The target is the type IV secretion system putative lipoprotein virB7 from Moraxella, or possibly one domain of it: MKKLIITASALIALAGCSEKTYTADYLLTDKAKRMEILEACKANKQSTENCTNANTAQAAINRNITAKKNELNHLKYKLLKRQQMNQQFQNSLFKEQGIAQEKELAEKVAKAELALENAKSQ

The starting binder is a nanobody of 116 residues: EVQLVESGGGLVQAGGSLGLSCSASGLILSNSVTGWYRQAPGKQREFVARITSSGITVYADTVKGRFTISRDNAKNTVYLQMNSLKPEDTAVYYCSSFDTVTDDYWGQGTLVTVSS

This is the structural model for those sequences.
Amino acid sequence: MKKLIITASALIALAGCSEKTYTADYLLTDKAKRMEILEACKANKQSTENCTNANTAQAAINRNITAKKNELNHLKYKLLKRQQMNQQFQNSLFKEQGIAQEKELAEKVAKAELALENAKSQ
Amino acid sequence: EVQLVESGGGLVQAGGSLGLSCSASGLILSNSVTGWYRQAPGKQREFVARITSSGITVYADTVKGRFTISRDNAKNTVYLQMNSLKPEDTAVYYCSSFDTVTDDYWGQGTLVTVSS
């Protein structure tokens, strides 16, 4: 009985017949398929082309996450500095302008937080 | 060590009210930007409300007119008063605060359940 050798060869041949190639642009939009391919790549169970395309898509997503985090941190910095200025210069002729800017920055921080969470979920 | 501790969560019927508290140690909330966030099961965490060190408040559109954030500087505590509660408000509510760009501090969360 030669059960071990025949079954291994047959499985490899059958699996290879239906492998679809996915573009990086498609994998940007299909998280489930991208994650499936990336996981198979770690196990050496995916084509070189699909692994390259999935990694290219994931790299673009990671750059967008970094961009959203940098924007959030920039807005947090501006909000923290505006608060300090508003507290230090409460009798300024521009106090009302400074308070309006603080409210606007607090709102922008909330929007940037959402943008970062959306980027992380892609 | 910074600690944020939420309290006041529980079970409430739709249309009811509930008040949450966030007490801080190791961080002065009157010098910080402090907010409430919530996460329902299987959903992404979402912003609820924020109060700046100057007392400026910001709310998510889904809670405007129903929720009020406030701060008691003497108690180093931020509050979230929740009125006209809906089943959709069911979530774990987190307090979070920052006084620098690099550090966001988070509480452990308090569960709010709104029954229909």

The site is helical, with the target's Leu79, Leu80, Ala106 and Ala110 lying among charged and polar residues such as Lys76, Gln83, Glu102 and Glu113. The nanobody meets it with all three CDR loops and part of its framework. Numbering runs sequentially along each chain, without an antibody scheme. All structures here are generated by a model, and their effects on binding are predicted, not measured.

Is V33D with S53V a favourable change to the starting design? The binder's Val33, in CDR1, rests against target Leu79, while Ser53, in CDR2, hydrogen-bonds to target Gln83. No, the prediction is unfavourable, and the starting design remains the current lead. Asp33 picks up a hydrogen bond to Gln83, but Val53 only grazes that residue, and binder Phe98 loses target Leu80. The new bond probably cannot repay the lost polar and hydrophobic contacts.

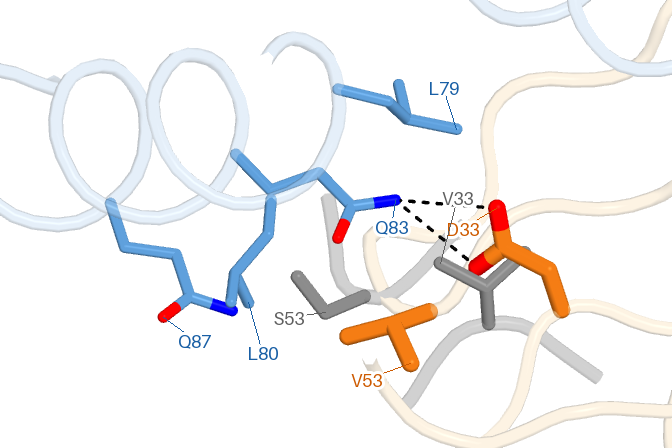
V33D and S53V beside target Leu79, Leu80, Gln83 and Gln87, with old side chains gray, new ones orange and target residues blue. Each close-up shows one of several predicted models, with close polar atoms joined by dashes; the discussion ignores those that don't recur across predictions.

Does F98L with T100V favour or disfavour binding? In CDR3, Phe98 lies against target Lys76 and Leu80, which Thr100 only brushes. The pair strongly disfavours predicted binding. The model finds no convincing placement for the nanobody, so there are no new contacts to read. Leucine may be a poor substitute for the broad aromatic ring.

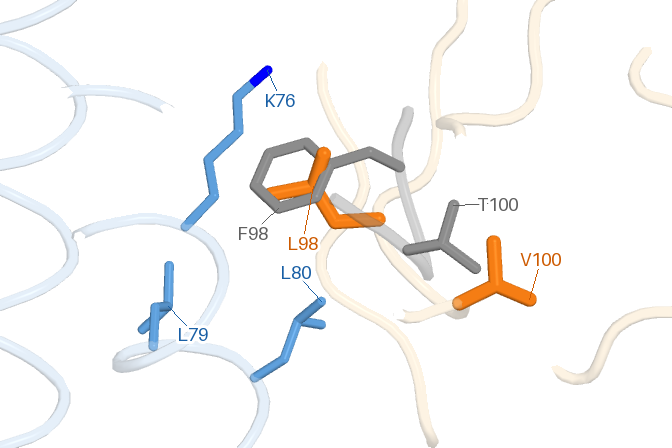
F98L and T100V near target Lys76, Leu79 and Leu80.

If the binder carried R50G and S54R in CDR2, would it bind more strongly? Arg50 forms a salt bridge with target Glu113, and Ser54 hydrogen-bonds to target Glu102. No, binding is predicted to weaken greatly, with no reliable pose. Glycine may loosen the start of the loop, or arginine may be too long for the serine's place.

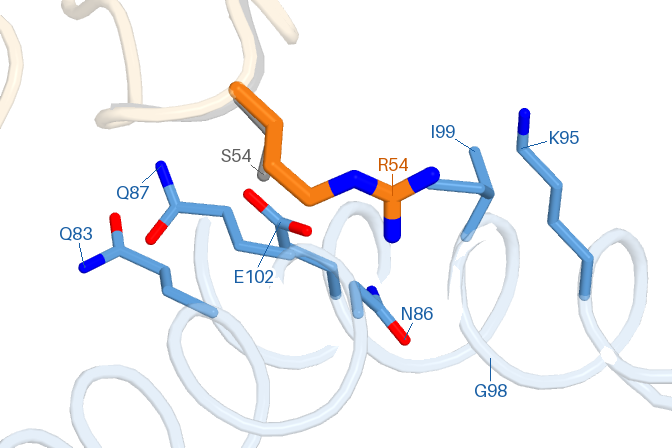
S54R, laid onto the earlier pose, near target Gln83, Gln87 and Glu102.

How is binding affected by I56R and D104E? Ile56 in CDR2 leans on target Glu102 and Lys103, and Asp104 in CDR3 pairs with target Lys76. Very negatively, in the prediction, and the binding mode becomes uncertain. Since glutamate preserves the negative charge, suspicion falls mainly on replacing a hydrophobic side chain with a positive one beside a lysine.

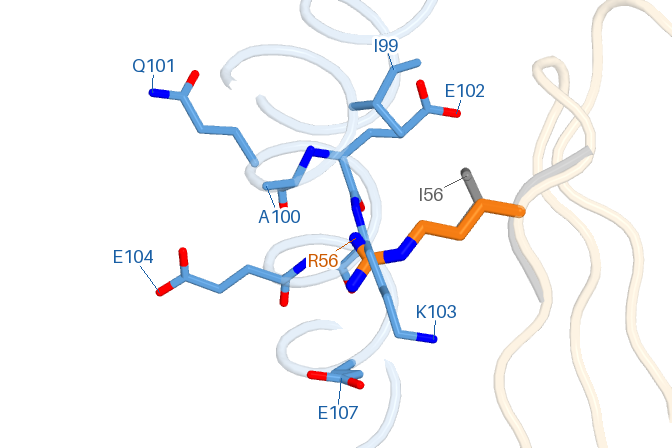
I56R, overlaid on the earlier pose, beside target Ile99, Glu102 and Lys103.

Would you call S32K with T52N favourable? Ser32 in CDR1 hardly reaches target Gln83, whereas Thr52 in CDR2 both touches and hydrogen-bonds to target Glu102. The pair is predicted to be highly unfavourable, and no dependable complex emerges. Asparagine can form hydrogen bonds too, but may not reproduce the fit of threonine's hydroxyl and methyl groups.

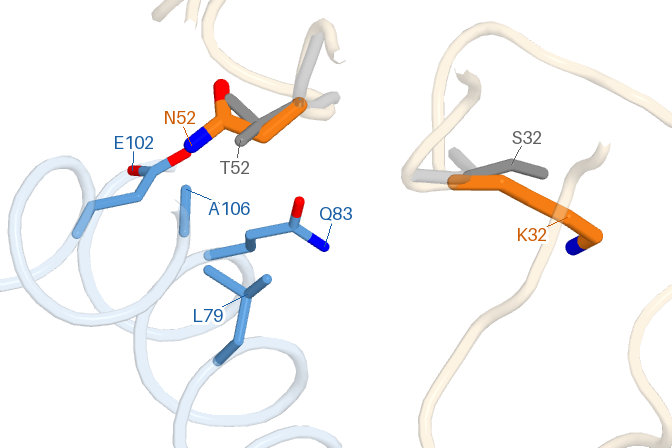
T52N and S32K on the earlier pose, with target Leu79, Gln83 and Glu102.

Do S53Q, S54A and I56D together help or hinder? The original CDR2 serines hydrogen-bond to target Gln83 and Glu102, and Ile56 contacts target Glu102 and Lys103. They severely hinder modelled binding, leaving the pose unresolved. Likely reasons are that Ala54 has no hydroxyl to offer and Asp56 brings a negative charge towards the target's glutamate.

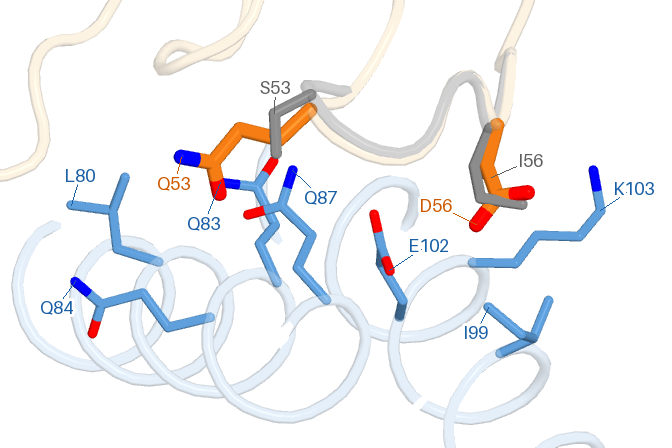
S53Q and I56D on the earlier pose, with target Gln83, Glu102 and Lys103.

Would I56V and T102E strengthen binding? Ile56 sits against target Glu102 and Lys103, while the binder's Thr102, in CDR3, has no consistent partner. Yes, predicted binding gets stronger, and this variant becomes the current lead. Val56 keeps the old contacts and adds target Ile99, whereas the binder's new Glu102 makes no lasting contact. Better hydrophobic fit is plausible, though the round does not separate the substitutions.

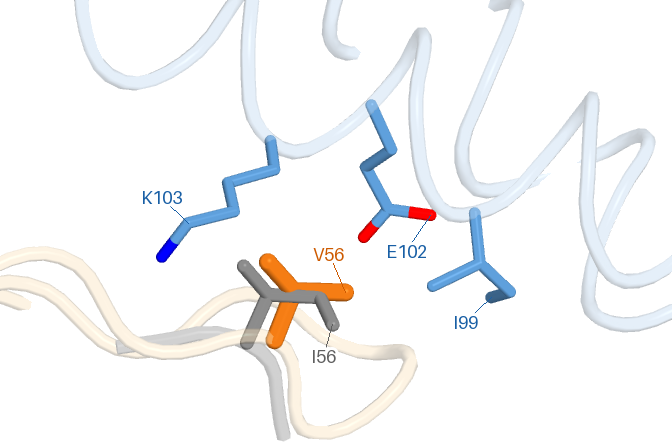
I56V with target Ile99, Glu102 and Lys103.

What do D99Q and D103P do to binding? In CDR3, Asp99 skims target Leu80, and Asp103 has no stable contact. They improve it, by the model's estimate, and both are carried forward. Gln99 and Pro103 touch nothing new, but the binder's Glu102 now forms a salt bridge with target Lys69 and a hydrogen bond with target Asn73. Removing neighbouring negative charges or stiffening the loop may position that glutamate better.

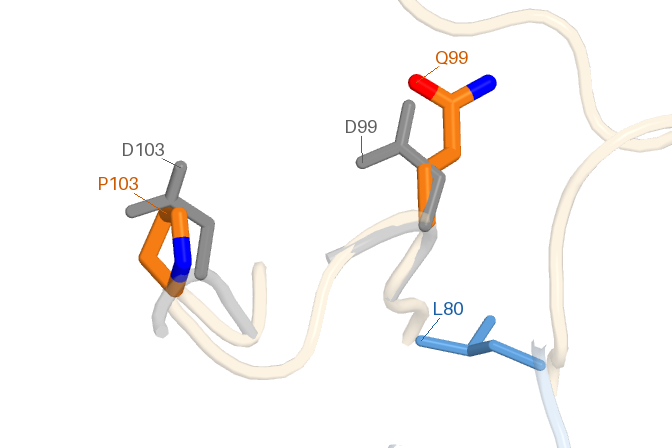
D99Q and D103P, shown with target Leu80.

Is T52L with D104W a change for the better? Thr52 now touches target Gln83 while bonding to target Glu102, and Asp104 pairs with target Lys76. No, the computed result is much worse. Leu52 contacts target Leu79, Glu102 and Ala106, and Trp104 lies against Lys76, but the hydrogen bond and salt bridge are gone. Hydrophobic bulk seems a poor exchange for them.

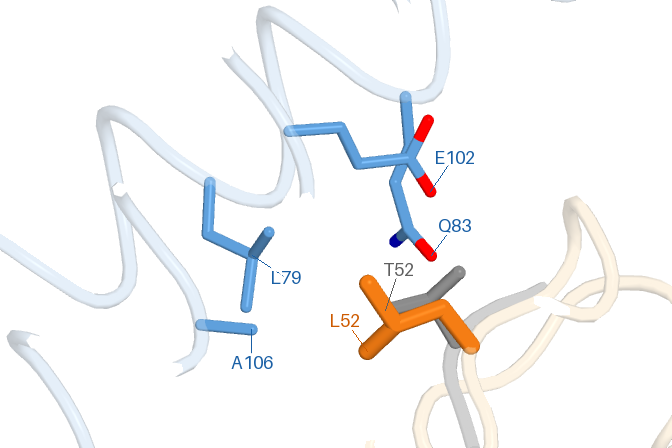
T52L among target Leu79, Gln83, Glu102 and Ala106.

Do F98L, T100L and V101I favour or disfavour binding? Phe98 covers target Lys76 and Leu80, with Thr100 at their edge. Val101 nestles against target Asn73, Lys76 and Tyr77, with a backbone hydrogen bond to Lys76. The set disfavours predicted binding. Leu98 keeps its partners and Leu100 reaches target Tyr77, Leu80 and Lys81, but Ile101 loses its hold. The loop appears to gain one contact patch at the expense of a better one.

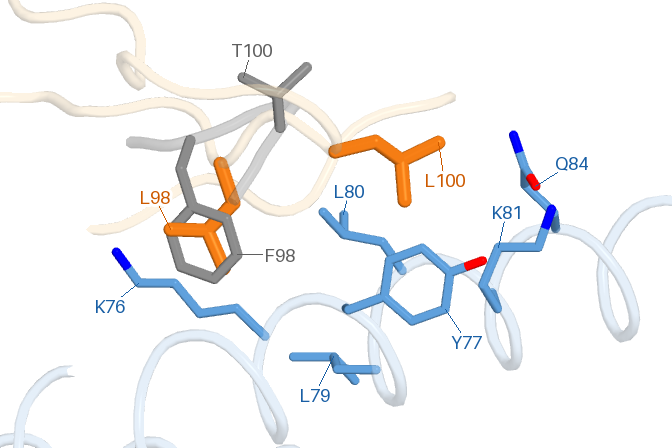
F98L and T100L beside target Lys76, Tyr77, Leu80 and Lys81.

With R50E and V56E, would the binder hold more tightly? Arg50 bonds to target Glu113 and the backbone of target Ala106, while Val56 meets target Ile99, Glu102 and Lys103. No, it is expected to hold far more weakly, and the model cannot place it with confidence. Both new glutamates would face acidic target residues, so repulsion is a likely cause.

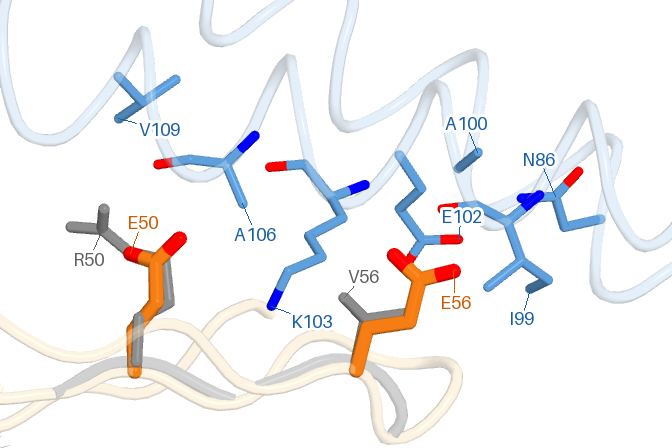
R50E and V56E on the earlier pose, near target Ile99, Glu102 and Ala106.

How does binding respond to S32E, V56S and V101I? Ser32 has no regular partner, Val56 rests on the patch around target Ile99, and Val101 holds target Asn73, Lys76 and Tyr77. Predicted binding falls sharply, with no trustworthy pose. Serine offers less hydrophobic surface, and isoleucine may fit poorly at position 101, although neither effect is isolated.

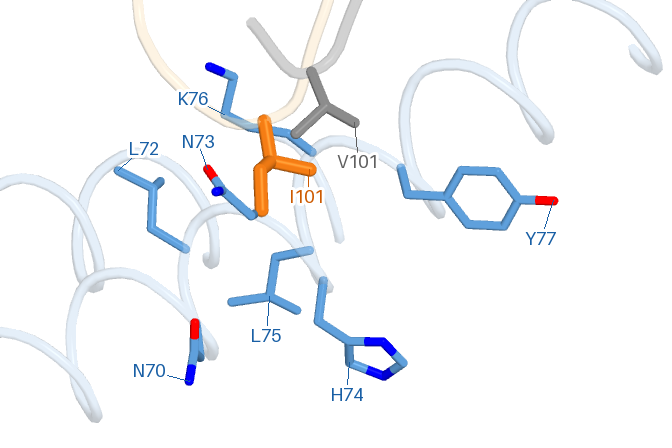
V101I, placed on the earlier pose, beside target Asn73, Lys76 and Tyr77.

Could S54T with T100Y be favourable? Ser54 hydrogen-bonds to target Glu102, and Thr100 makes only glancing contact with target Lys76 and Leu80. No, the model finds it unfavourable. Thr54 keeps the bond and adds contact with target Gln83 and Gln87, while Tyr100 settles against target Tyr77 and Leu80. However, binder Ser53 loses its bond to Gln87 and Val101 leaves target Asn73, suggesting that the larger residues disturb their neighbours.

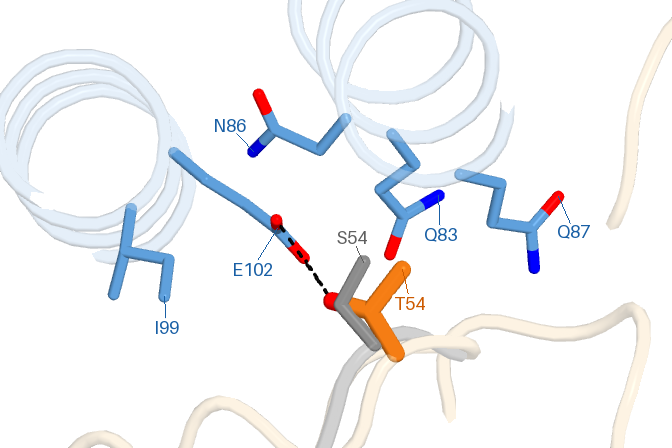
S54T with target Gln83, Gln87 and Glu102.

Do R50K, Q99G and T100W work for binding or against it? Arg50 engages target Glu113 and Ala106, while Gln99 and Thr100 lie at the fringe of target Leu80. They work against it in the prediction. Lys50 keeps the salt bridge and touches target Ala110, and Trp100 covers target Tyr77, Leu80 and Lys81. Yet binder Val101 loses target Asn73 and Lys76, again hinting that hydrophobic bulk at position 100 displaces it.

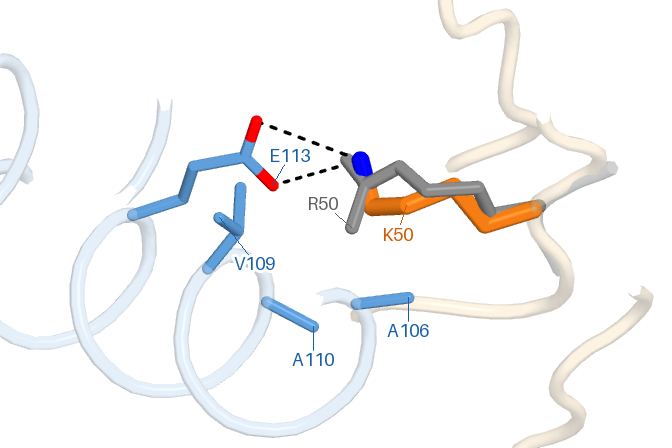
R50K beside target Ala106, Val109, Ala110 and Glu113.

If CDR2 carried T52V, S53D and V56I, would binding get stronger? Thr52 hydrogen-bonds to target Glu102, Ser53 to target Gln83 and Gln87, and Val56 touches target Ile99, Glu102 and Lys103. No, modelled binding weakens instead. Ile56 keeps the same partners, but Val52 cannot make threonine's hydrogen bond. Asp53 still bonds to both glutamines, yet sits close to the target's Glu102. Both changes probably suit that acidic residue poorly.

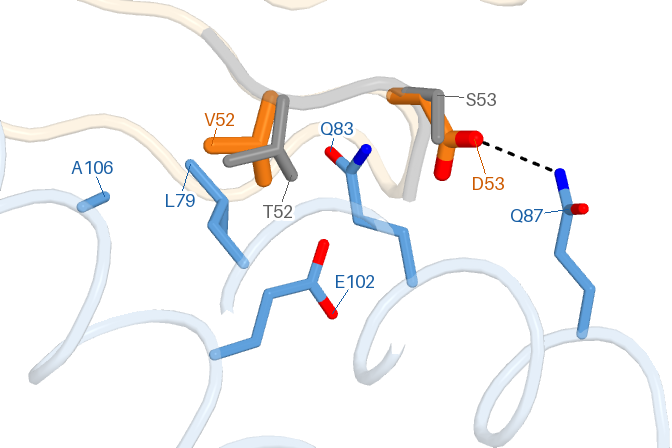
S53D and T52V near target Gln83, Gln87 and Glu102.

How is binding affected by F98L with Q99W? Phe98 presses against target Lys76 and Leu80, and Gln99 just reaches Leu80. The predicted effect is strongly negative. The new residues keep those partners, so local contacts do not explain the drop. Farther away, binder Val56 loses target Ile99 and Glu102, and Arg50 loses its bond to target Ala106, which may reflect a shift of the whole nanobody.

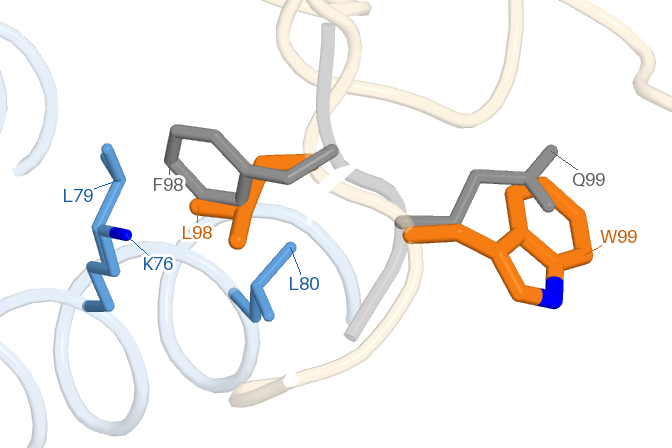
F98L and Q99W with target Lys76, Leu79 and Leu80.

Is the combination of R50L, T100R and D104E favourable? Arg50 bonds to target Glu113 and Ala106, Thr100 brushes target Lys76 and Leu80, and Asp104 forms a salt bridge with Lys76. Yes, it is predicted to be favourable, and it becomes the current lead. Leu50 and Arg100 scarcely meet the target, while Glu104 keeps the Lys76 bridge despite lying near Glu113. Some hydrogen bonds disappear, including that from binder Tyr37 to Glu113. In return, framework Tyr37 and Arg45 gain contact with target Leu114, and Gln44 with target Asn118. Closer framework packing may outweigh the losses, though no single substitution can take the credit.

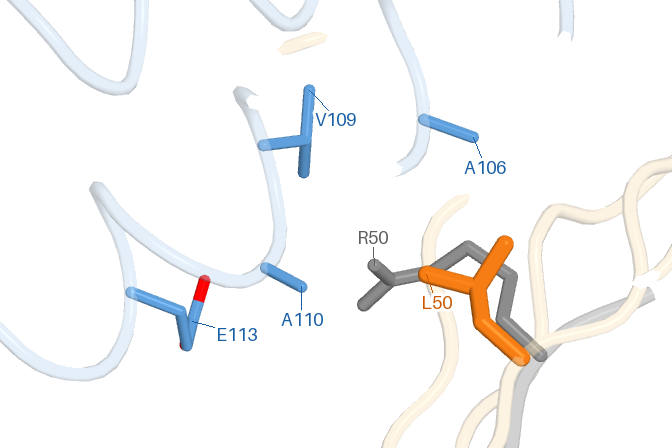
R50L beside target Ala106, Val109, Ala110 and Glu113.

That design is the best overall, carrying R50L, I56V, D99Q, T100R, T102E, D103P and D104E. Its interface is modelled with confidence, and its predicted binding is far better than that of the starting design.

Its sequence is: EVQLVESGGGLVQAGGSLGLSCSASGLILSNSVTGWYRQAPGKQREFVALITSSGVTVYADTVKGRFTISRDNAKNTVYLQMNSLKPEDTAVYYCSSFQRVEPEYWGQGTLVTVSS

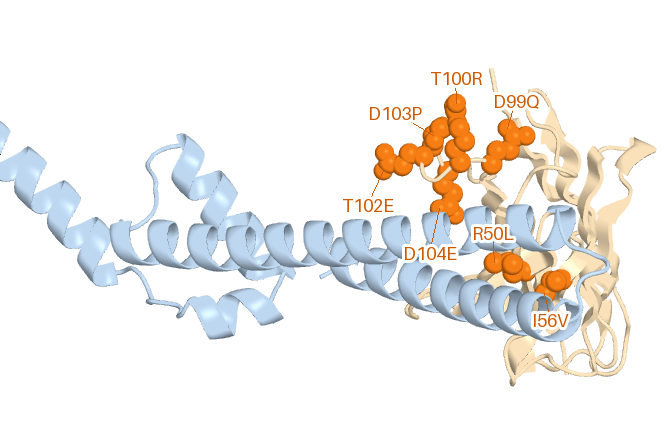
The whole final complex, with the target pale blue, the binder pale orange and side chains that differ from the start as orange spheres.

What, then, does this target want from a binder? Because substitutions always come in groups here, the preferences at single positions are inferences. In CDR2, the predictions favour small hydroxyl-bearing residues, with Thr52 and Ser54 bonding to target Glu102 and Ser53 to target Gln83. Position 56 does best with a branched hydrophobic residue such as valine. The salt bridge from position 50 is dispensable, at least with leucine and its accompanying substitutions.

In CDR3, the predictions favour aromatic Phe98 against target Lys76, Leu80 and Val109, and compact Val101 against target Asn73, Lys76 and Tyr77. Acidic residues at binder positions 102 and 104 complement target Lys69 and Lys76. Binder Val33 covers target Leu79, and framework Tyr37, Gln44, Arg45, Phe47 and Trp106 extend the interface along the target from Ala110 to Asn118.

The predictions argue against acidic residues in CDR2, charged or polar residues at position 56, loss of the hydroxyls at 52 to 54, leucine at 98 and isoleucine at 101. They also discourage large hydrophobic residues at position 100, whose added contacts repeatedly coincide with losses at position 101.